Mutating a nanobody against a Roadblock/LC7 family protein

The target is a Roadblock/LC7 family protein from Catenulispora, possibly a single domain of it: MSLSAAFESPGVIGAALVDAVTGLAYRASGDFSAVGEAHETAELTTLIAEGLHEAGAAGELESVVVTTSGLHEIVHAVPGRAPLNSVVLVLALERERANLALAVRETASLAESILT

The starting binder is a nanobody, numbered sequentially along its chain: EVQLAESGGGLVEPGGSLRLSCAASGRTSNLGPMGWGRQAPGKQRELVATISRDGSTKYVDSVKGRFTISRDNAKNTVYLQMNSLKPEDTAVYYCNAEWYGDDKDLYLSWGQGTQVTVSS

Predicted starting complex, target first:
Amino acid sequence: MSLSAAFESPGVIGAALVDAVTGLAYRASGDFSAVGEAHETAELTTLIAEGLHEAGAAGELESVVVTTSGLHEIVHAVPGRAPLNSVVLVLALERERANLALAVRETASLAESILT
Amino acid sequence: EVQLAESGGGLVEPGGSLRLSCAASGRTSNLGPMGWGRQAPGKQRELVATISRDGSTKYVDSVKGRFTISRDNAKNTVYLQMNSLKPEDTAVYYCNAEWYGDDKDLYLSWGQGTQVTVSS
């Protein structure tokens, strides 16, 4: 499945499908210049997941939303398919154009289907 | 699409050396960074080294000073010189390459892998 569906959500300026273990993008489209590179975001997400596990959190990390003065960035776990490593879907959105609650829901929906 | 073919793996004693090679073929006109990852039994695949088209390199800490990545842009080939090998380096080593398609999207290709075994 292509990343084009991600751009149907208002405000999306970039999307990437990233190997959470290696930090390398399998696919990327659009502009991530304002939030840095997607692989760095995937690495940050891994650190969060490790920290939650060490703190005794129940369950697995499903998503992270990062908001800066100009952007939202949404990272969502993608259900794995062998032989792929753990994968995340990363979206970058212009804050002024985005509906964040809708974007989070749409990102989750896309993550469920992106590898099928 | 880009296809990758690795060679150079094998069995070596601790402290030994191996040189891995990986040739890219197919849509190589927009080939970007190339690199190596590895996957040990029971572990997730990890990045080992990456080299950009301009020759800039990045290594994971566990191999710095022991491994050297290089590339020949004319041959679309990347190399990994592995020195002072340790049993912890035992893994299947996979070549990778980023490339841009006609749709301007970024794609990542991986090779089929070559086994490196470090054992006395």

Every structure and binding outcome described here is computed rather than measured.

Trial 1 makes p.Lys58His in the binder's CDR2, where the lysine has no consistent contact with the target. Computed binding is essentially unchanged, and the starting design remains the incumbent, the best design so far. The variant cannot be placed reliably on the target, so the histidine's role is unknown.

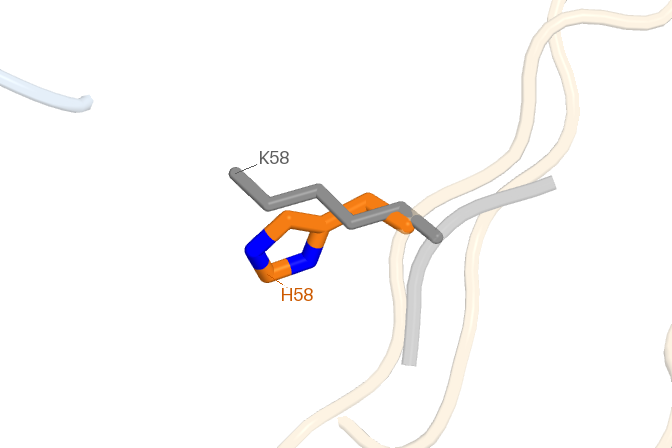
The p.Lys58His site, with no target residue near enough to draw; close-ups show the old side chain in gray, the new one in orange and target residues in blue. Throughout, dashed lines are the polar contacts of just the one model drawn; the discussion ignores those that don't recur across predictions.

Trial 2 makes p.Leu106Val in CDR3. The leucine rests against Ala28 in a target strand, and their backbones share a hydrogen bond. Computed binding goes down. No dependable pose emerges, but the shorter valine may fit this surface less well.

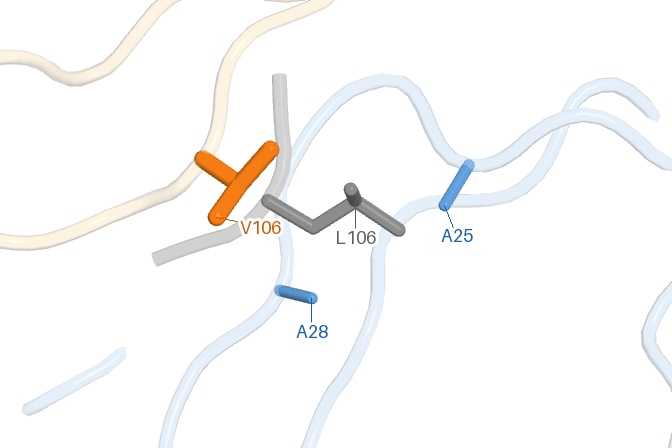
The p.Leu106Val mutation beside target Ala25 and Ala28.

Trial 3 tests p.Asp105Glu, also in CDR3. The aspartate forms a salt bridge with target Arg27, and both touches and hydrogen-bonds to target Ser29. The mutation is computed to be unfavorable, and the binding mode becomes uncertain. Since the charge is preserved, the extra methylene probably puts the carboxylate out of position.

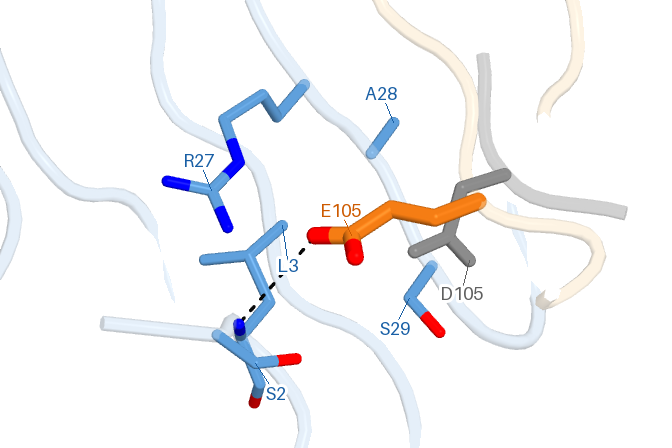
The p.Asp105Glu mutation with target Arg27, Ala28 and Ser29.

Trial 4 introduces p.Asn96Val at the base of CDR3, where the asparagine only grazes target Leu24. Computed binding goes up sharply, and this variant becomes the incumbent. Valine also just brushes Leu24, but its surroundings shift. Binder Glu98 now touches Leu24 and hydrogen-bonds to the backbone of target Ala25. Binder Leu106 takes over from Leu108 against Ala25, while binder Gln44 leaves target Val21. The benefit may be indirect, with a nonpolar, strand-favoring residue helping to position the loop.

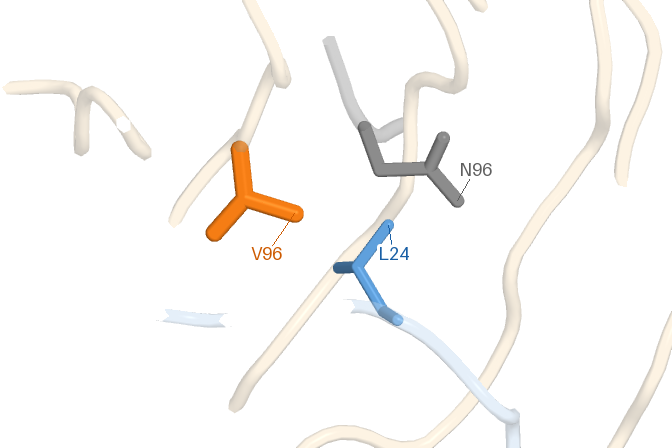
The p.Asn96Val mutation near target Leu24.

Trial 5 makes p.Leu108Arg in CDR3. This leucine lies against target Leu24 and Tyr26 and pairs its backbone with that of Tyr26. Computed binding goes down steeply. The model finds no convincing placement, plausibly because a long, charged side chain is ill suited to this hydrophobic patch.

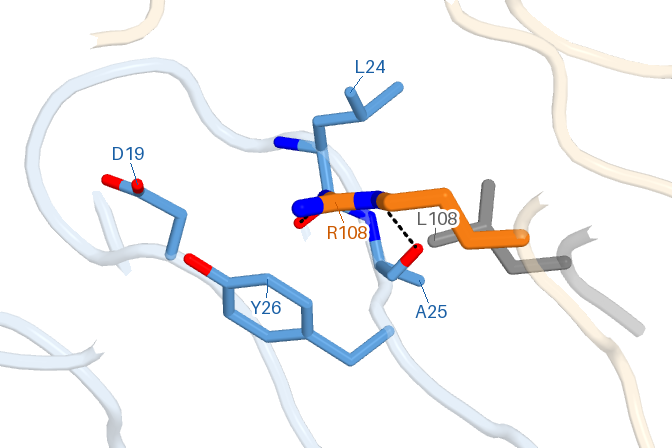
The p.Leu108Arg mutation among target Asp19, Leu24, Ala25 and Tyr26.

In trial 6, p.Tyr107Asp replaces a CDR3 tyrosine that lies against target Arg27 and hydrogen-bonds to it. Computed binding holds about level, so the incumbent stays. Asp107 forms a salt bridge with Arg27, but binder Asp105 loses its own, and binder Trp110 comes away from target Tyr26. The new ion pair seems merely to replace an existing one.

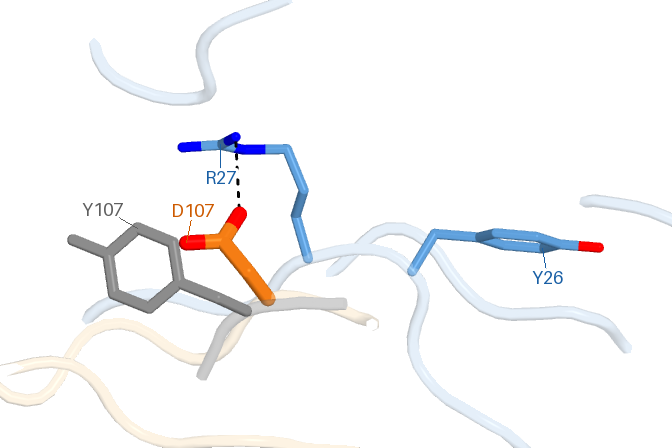
The p.Tyr107Asp mutation beside target Tyr26 and Arg27.

Trial 7 makes p.Leu106Trp, at a leucine that now touches target Ala25 and Ala28 and bonds to the Ala28 backbone. This is computed to be unfavorable. Tryptophan keeps both interactions with Ala28 and trades Ala25 for target Phe32. Binder Thr50 also gains a hydrogen bond to the backbone of target Thr22, and binder Lys58 meets target Glu43. These contacts do not explain the decline, although the bulky ring may fit awkwardly.

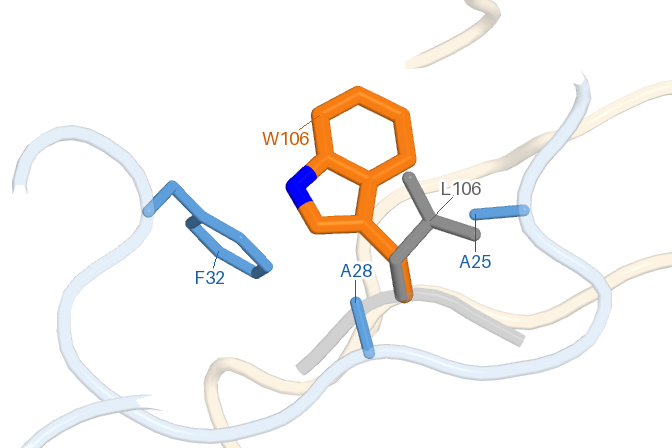
The p.Leu106Trp mutation with target Ala25, Ala28 and Phe32.

Trial 8 tests p.Tyr107Glu, again replacing the tyrosine that touches and hydrogen-bonds to target Arg27. Computed binding goes down. Glutamate makes a salt bridge with Arg27, which apparently does not compensate for losing the ring's broad contact.

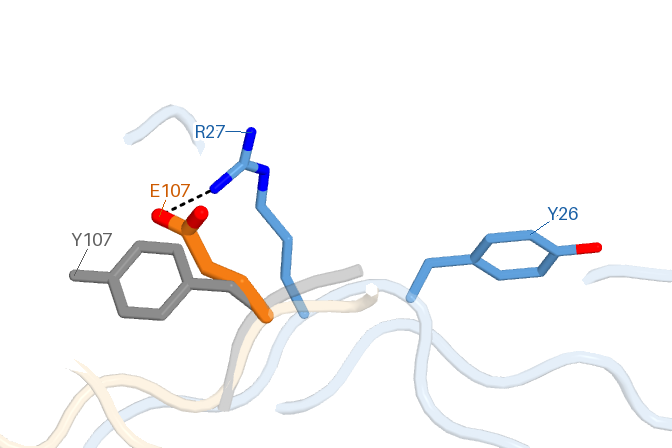
The p.Tyr107Glu mutation beside target Tyr26 and Arg27.

Trial 9 puts p.Leu108Pro where the leucine contacts target Leu24 and Tyr26 and pairs with the Tyr26 backbone. The change is computed to be highly unfavorable, and the pose is unresolved. Proline lacks an amide hydrogen and restricts backbone angles, so it may distort this stretch of CDR3.

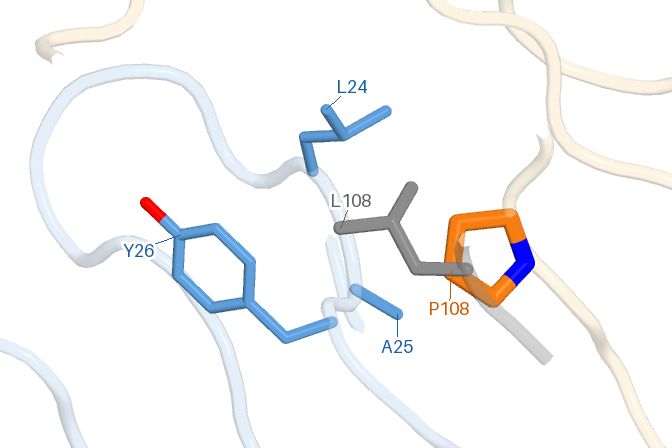
The p.Leu108Pro mutation near target Leu24, Ala25 and Tyr26.

Trial 10 makes p.Glu98Gln in CDR3, where the glutamate touches target Leu24 and hydrogen-bonds to the Ala25 backbone. Computed binding goes up, and the new incumbent carries p.Asn96Val/p.Glu98Gln. Glutamine keeps both contacts. A neutral amide is probably easier than a carboxylate to bury beside a leucine, and it can donate hydrogen bonds as well as accept them.

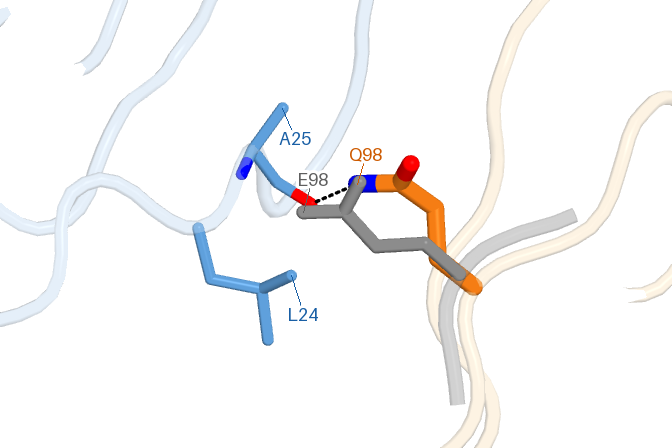
The p.Glu98Gln mutation with target Leu24 and Ala25.

Trial 11 tests p.Leu106Phe. In this incumbent, the leucine contacts target Ala28 and Phe32 and retains its backbone bond to Ala28. Computed binding goes down by a wide margin. Phenylalanine preserves all of this and adds a backbone hydrogen bond with target Arg27, so the contacts offer no explanation. Taken with valine and tryptophan, the result suggests a site particular about size and shape.

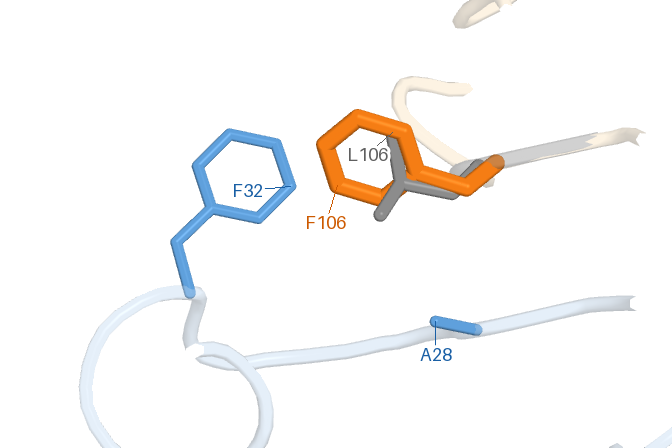
The p.Leu106Phe mutation beside target Ala28 and Phe32.

Trial 12 applies p.Tyr107Asp to the present incumbent, whose tyrosine still rests on target Arg27 and hydrogen-bonds to it. Here the mutation is computed to be unfavorable. Aspartate again forms a salt bridge with Arg27 and binder Trp110 again loses target Tyr26, while binder Lys58 picks up target Thr22. The only sequence difference from trial 6 is Gln98, so a mutation tolerated in one background may be costly in another.

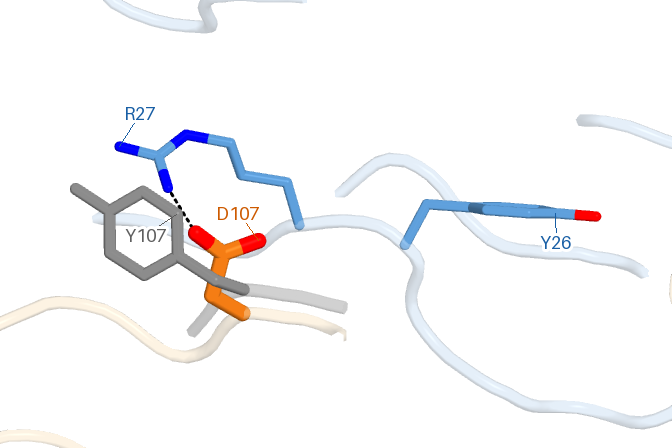
The p.Tyr107Asp mutation in the Gln98 background, with target Tyr26 and Arg27.

Trial 13 makes p.Leu108Phe, replacing the leucine that touches target Leu24 and Tyr26 and bonds to the Tyr26 backbone. Computed binding barely moves, and the incumbent is retained. Phenylalanine touches only Tyr26, without the backbone bond. Binder Leu47 replaces Thr50 against target Thr22, binder Val60 leaves target Val21, and binder Trp110 leaves Tyr26. A nonpolar side chain on Tyr26 may be enough to offset these losses.

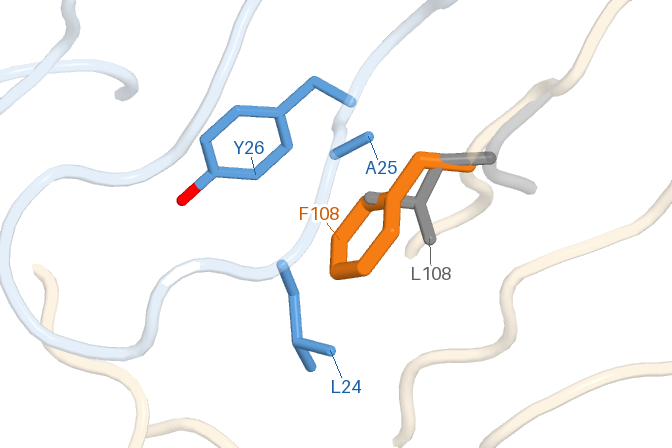
The p.Leu108Phe mutation near target Leu24, Ala25 and Tyr26.

Trial 14 introduces p.Asp105Tyr. The aspartate touches target Arg27 and Ser29, with a salt bridge to the first and a hydrogen bond to the second. The substitution is computed to be strongly unfavorable. No trustworthy pose results, but a large, uncharged ring is unlikely to reproduce that compact polar arrangement.

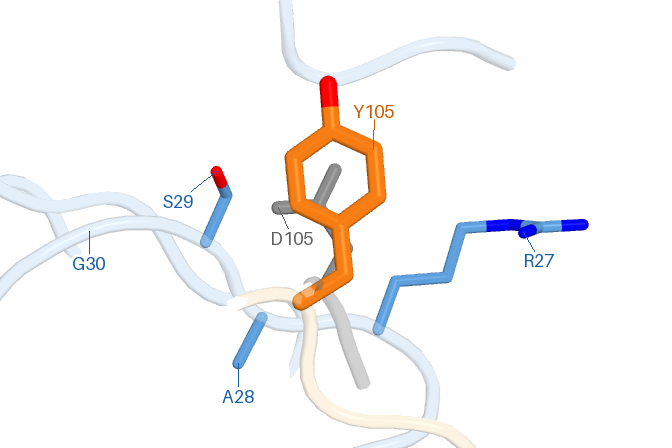
The p.Asp105Tyr mutation along target Arg27, Ala28, Ser29 and Gly30.

Trial 15 makes p.Asp105Met at the same partner of target Arg27 and Ser29. Computed binding goes down heavily, and the variant's position on the target is uncertain. Methionine has no charge and hydrogen-bonds poorly. Alongside glutamate and tyrosine, it suggests that both the charge and the short reach of aspartate matter.

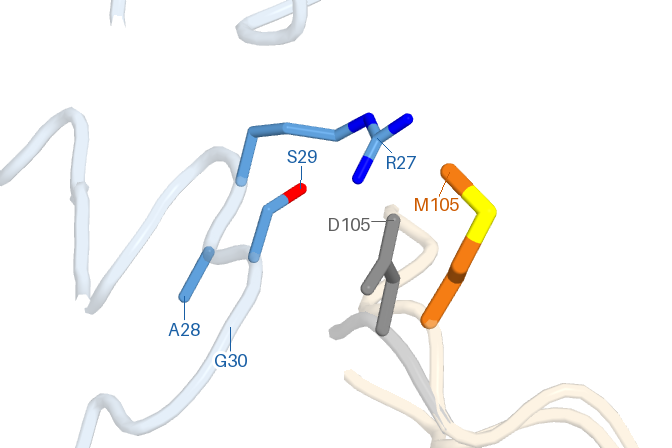
The p.Asp105Met variant laid onto the earlier design's pose, with target Arg27, Ala28, Ser29 and Gly30.

Trial 16 tests p.Tyr107Gln, removing the ring that contacts and hydrogen-bonds to target Arg27. A large drop in computed binding follows. Glutamine only skims target Tyr26 and Arg27. Binder Asp105 loses its salt bridge and its packing against Ser29, and binder Leu106 loses Phe32, though binder Lys58 gains target Thr22. With neither a ring nor a negative charge to engage Arg27, this segment seems to loosen.

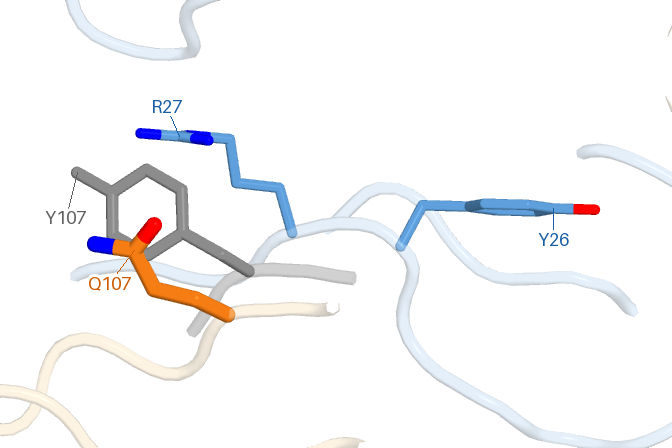
The p.Tyr107Gln mutation beside target Tyr26 and Arg27.

Trial 17 makes p.Leu108Val, at the leucine lying on target Leu24 and Tyr26 and paired with the Tyr26 backbone. The mutation is computed to be favorable and joins the incumbent. Valine keeps both interactions with Tyr26 but gives up Leu24, as does binder Gln98. In the framework, Gln44 gains a hydrogen bond to the backbone of target Ala82, and both Gln44 and Arg45 meet target Leu84. The compact, strand-favoring valine may let the nanobody settle against this second target loop.

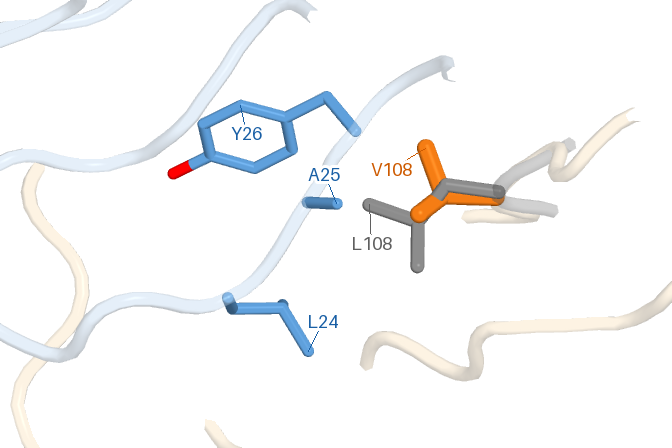
The p.Leu108Val mutation near target Leu24, Ala25 and Tyr26.

The best design overall carries p.Asn96Val/p.Glu98Gln/p.Leu108Val. Its computed binding is far above that of the starting design, although its interface is predicted with only moderate confidence. Its sequence is: EVQLAESGGGLVEPGGSLRLSCAASGRTSNLGPMGWGRQAPGKQRELVATISRDGSTKYVDSVKGRFTISRDNAKNTVYLQMNSLKPEDTAVYYCVAQWYGDDKDLYVSWGQGTQVTVSS

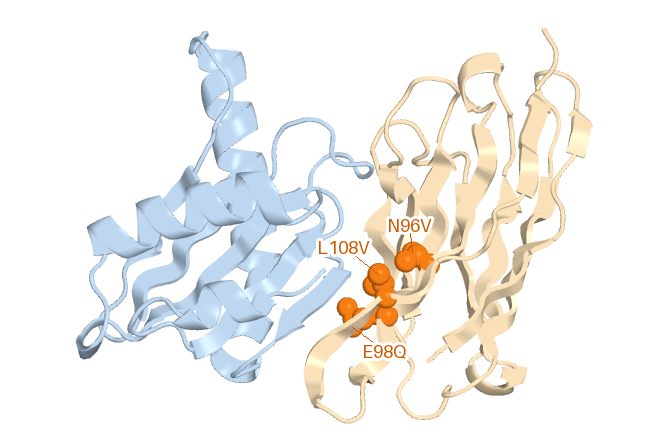
The final complex, with the target in pale blue, the binder in pale orange and the side chains changed from the start as orange spheres.

Against this target, the predictions favor a CDR3 that runs along the strand from Tyr26 to Ser29, with binder positions 106 and 108 pairing backbone to backbone with target Ala28 and Tyr26. The preferred binder side chains are aspartate at 105 for target Arg27 and Ser29, leucine at 106 for Ala28 and Phe32, tyrosine at 107 for Arg27, and a nonpolar residue at 108 for Tyr26, valine doing best. Near target Leu24 and Ala25, they favor nonpolar valine at binder position 96 and neutral glutamine at 98.

In the final model, binder Pro33, Leu47 and Thr50 also cover target Leu24, Tyr100 meets Phe32, and Lys58 forms a salt bridge with Glu43. Binder Gln44, Arg45 and Trp110 engage the target loop around Leu84. Apart from Lys58, these supporting positions are untested.

The predictions argue against longer or uncharged residues at 105, valine or aromatic rings at 106, trading the ring at 107 for an acid or amide, and arginine or proline at 108. They also show that a new salt bridge or extra contact need not improve computed binding.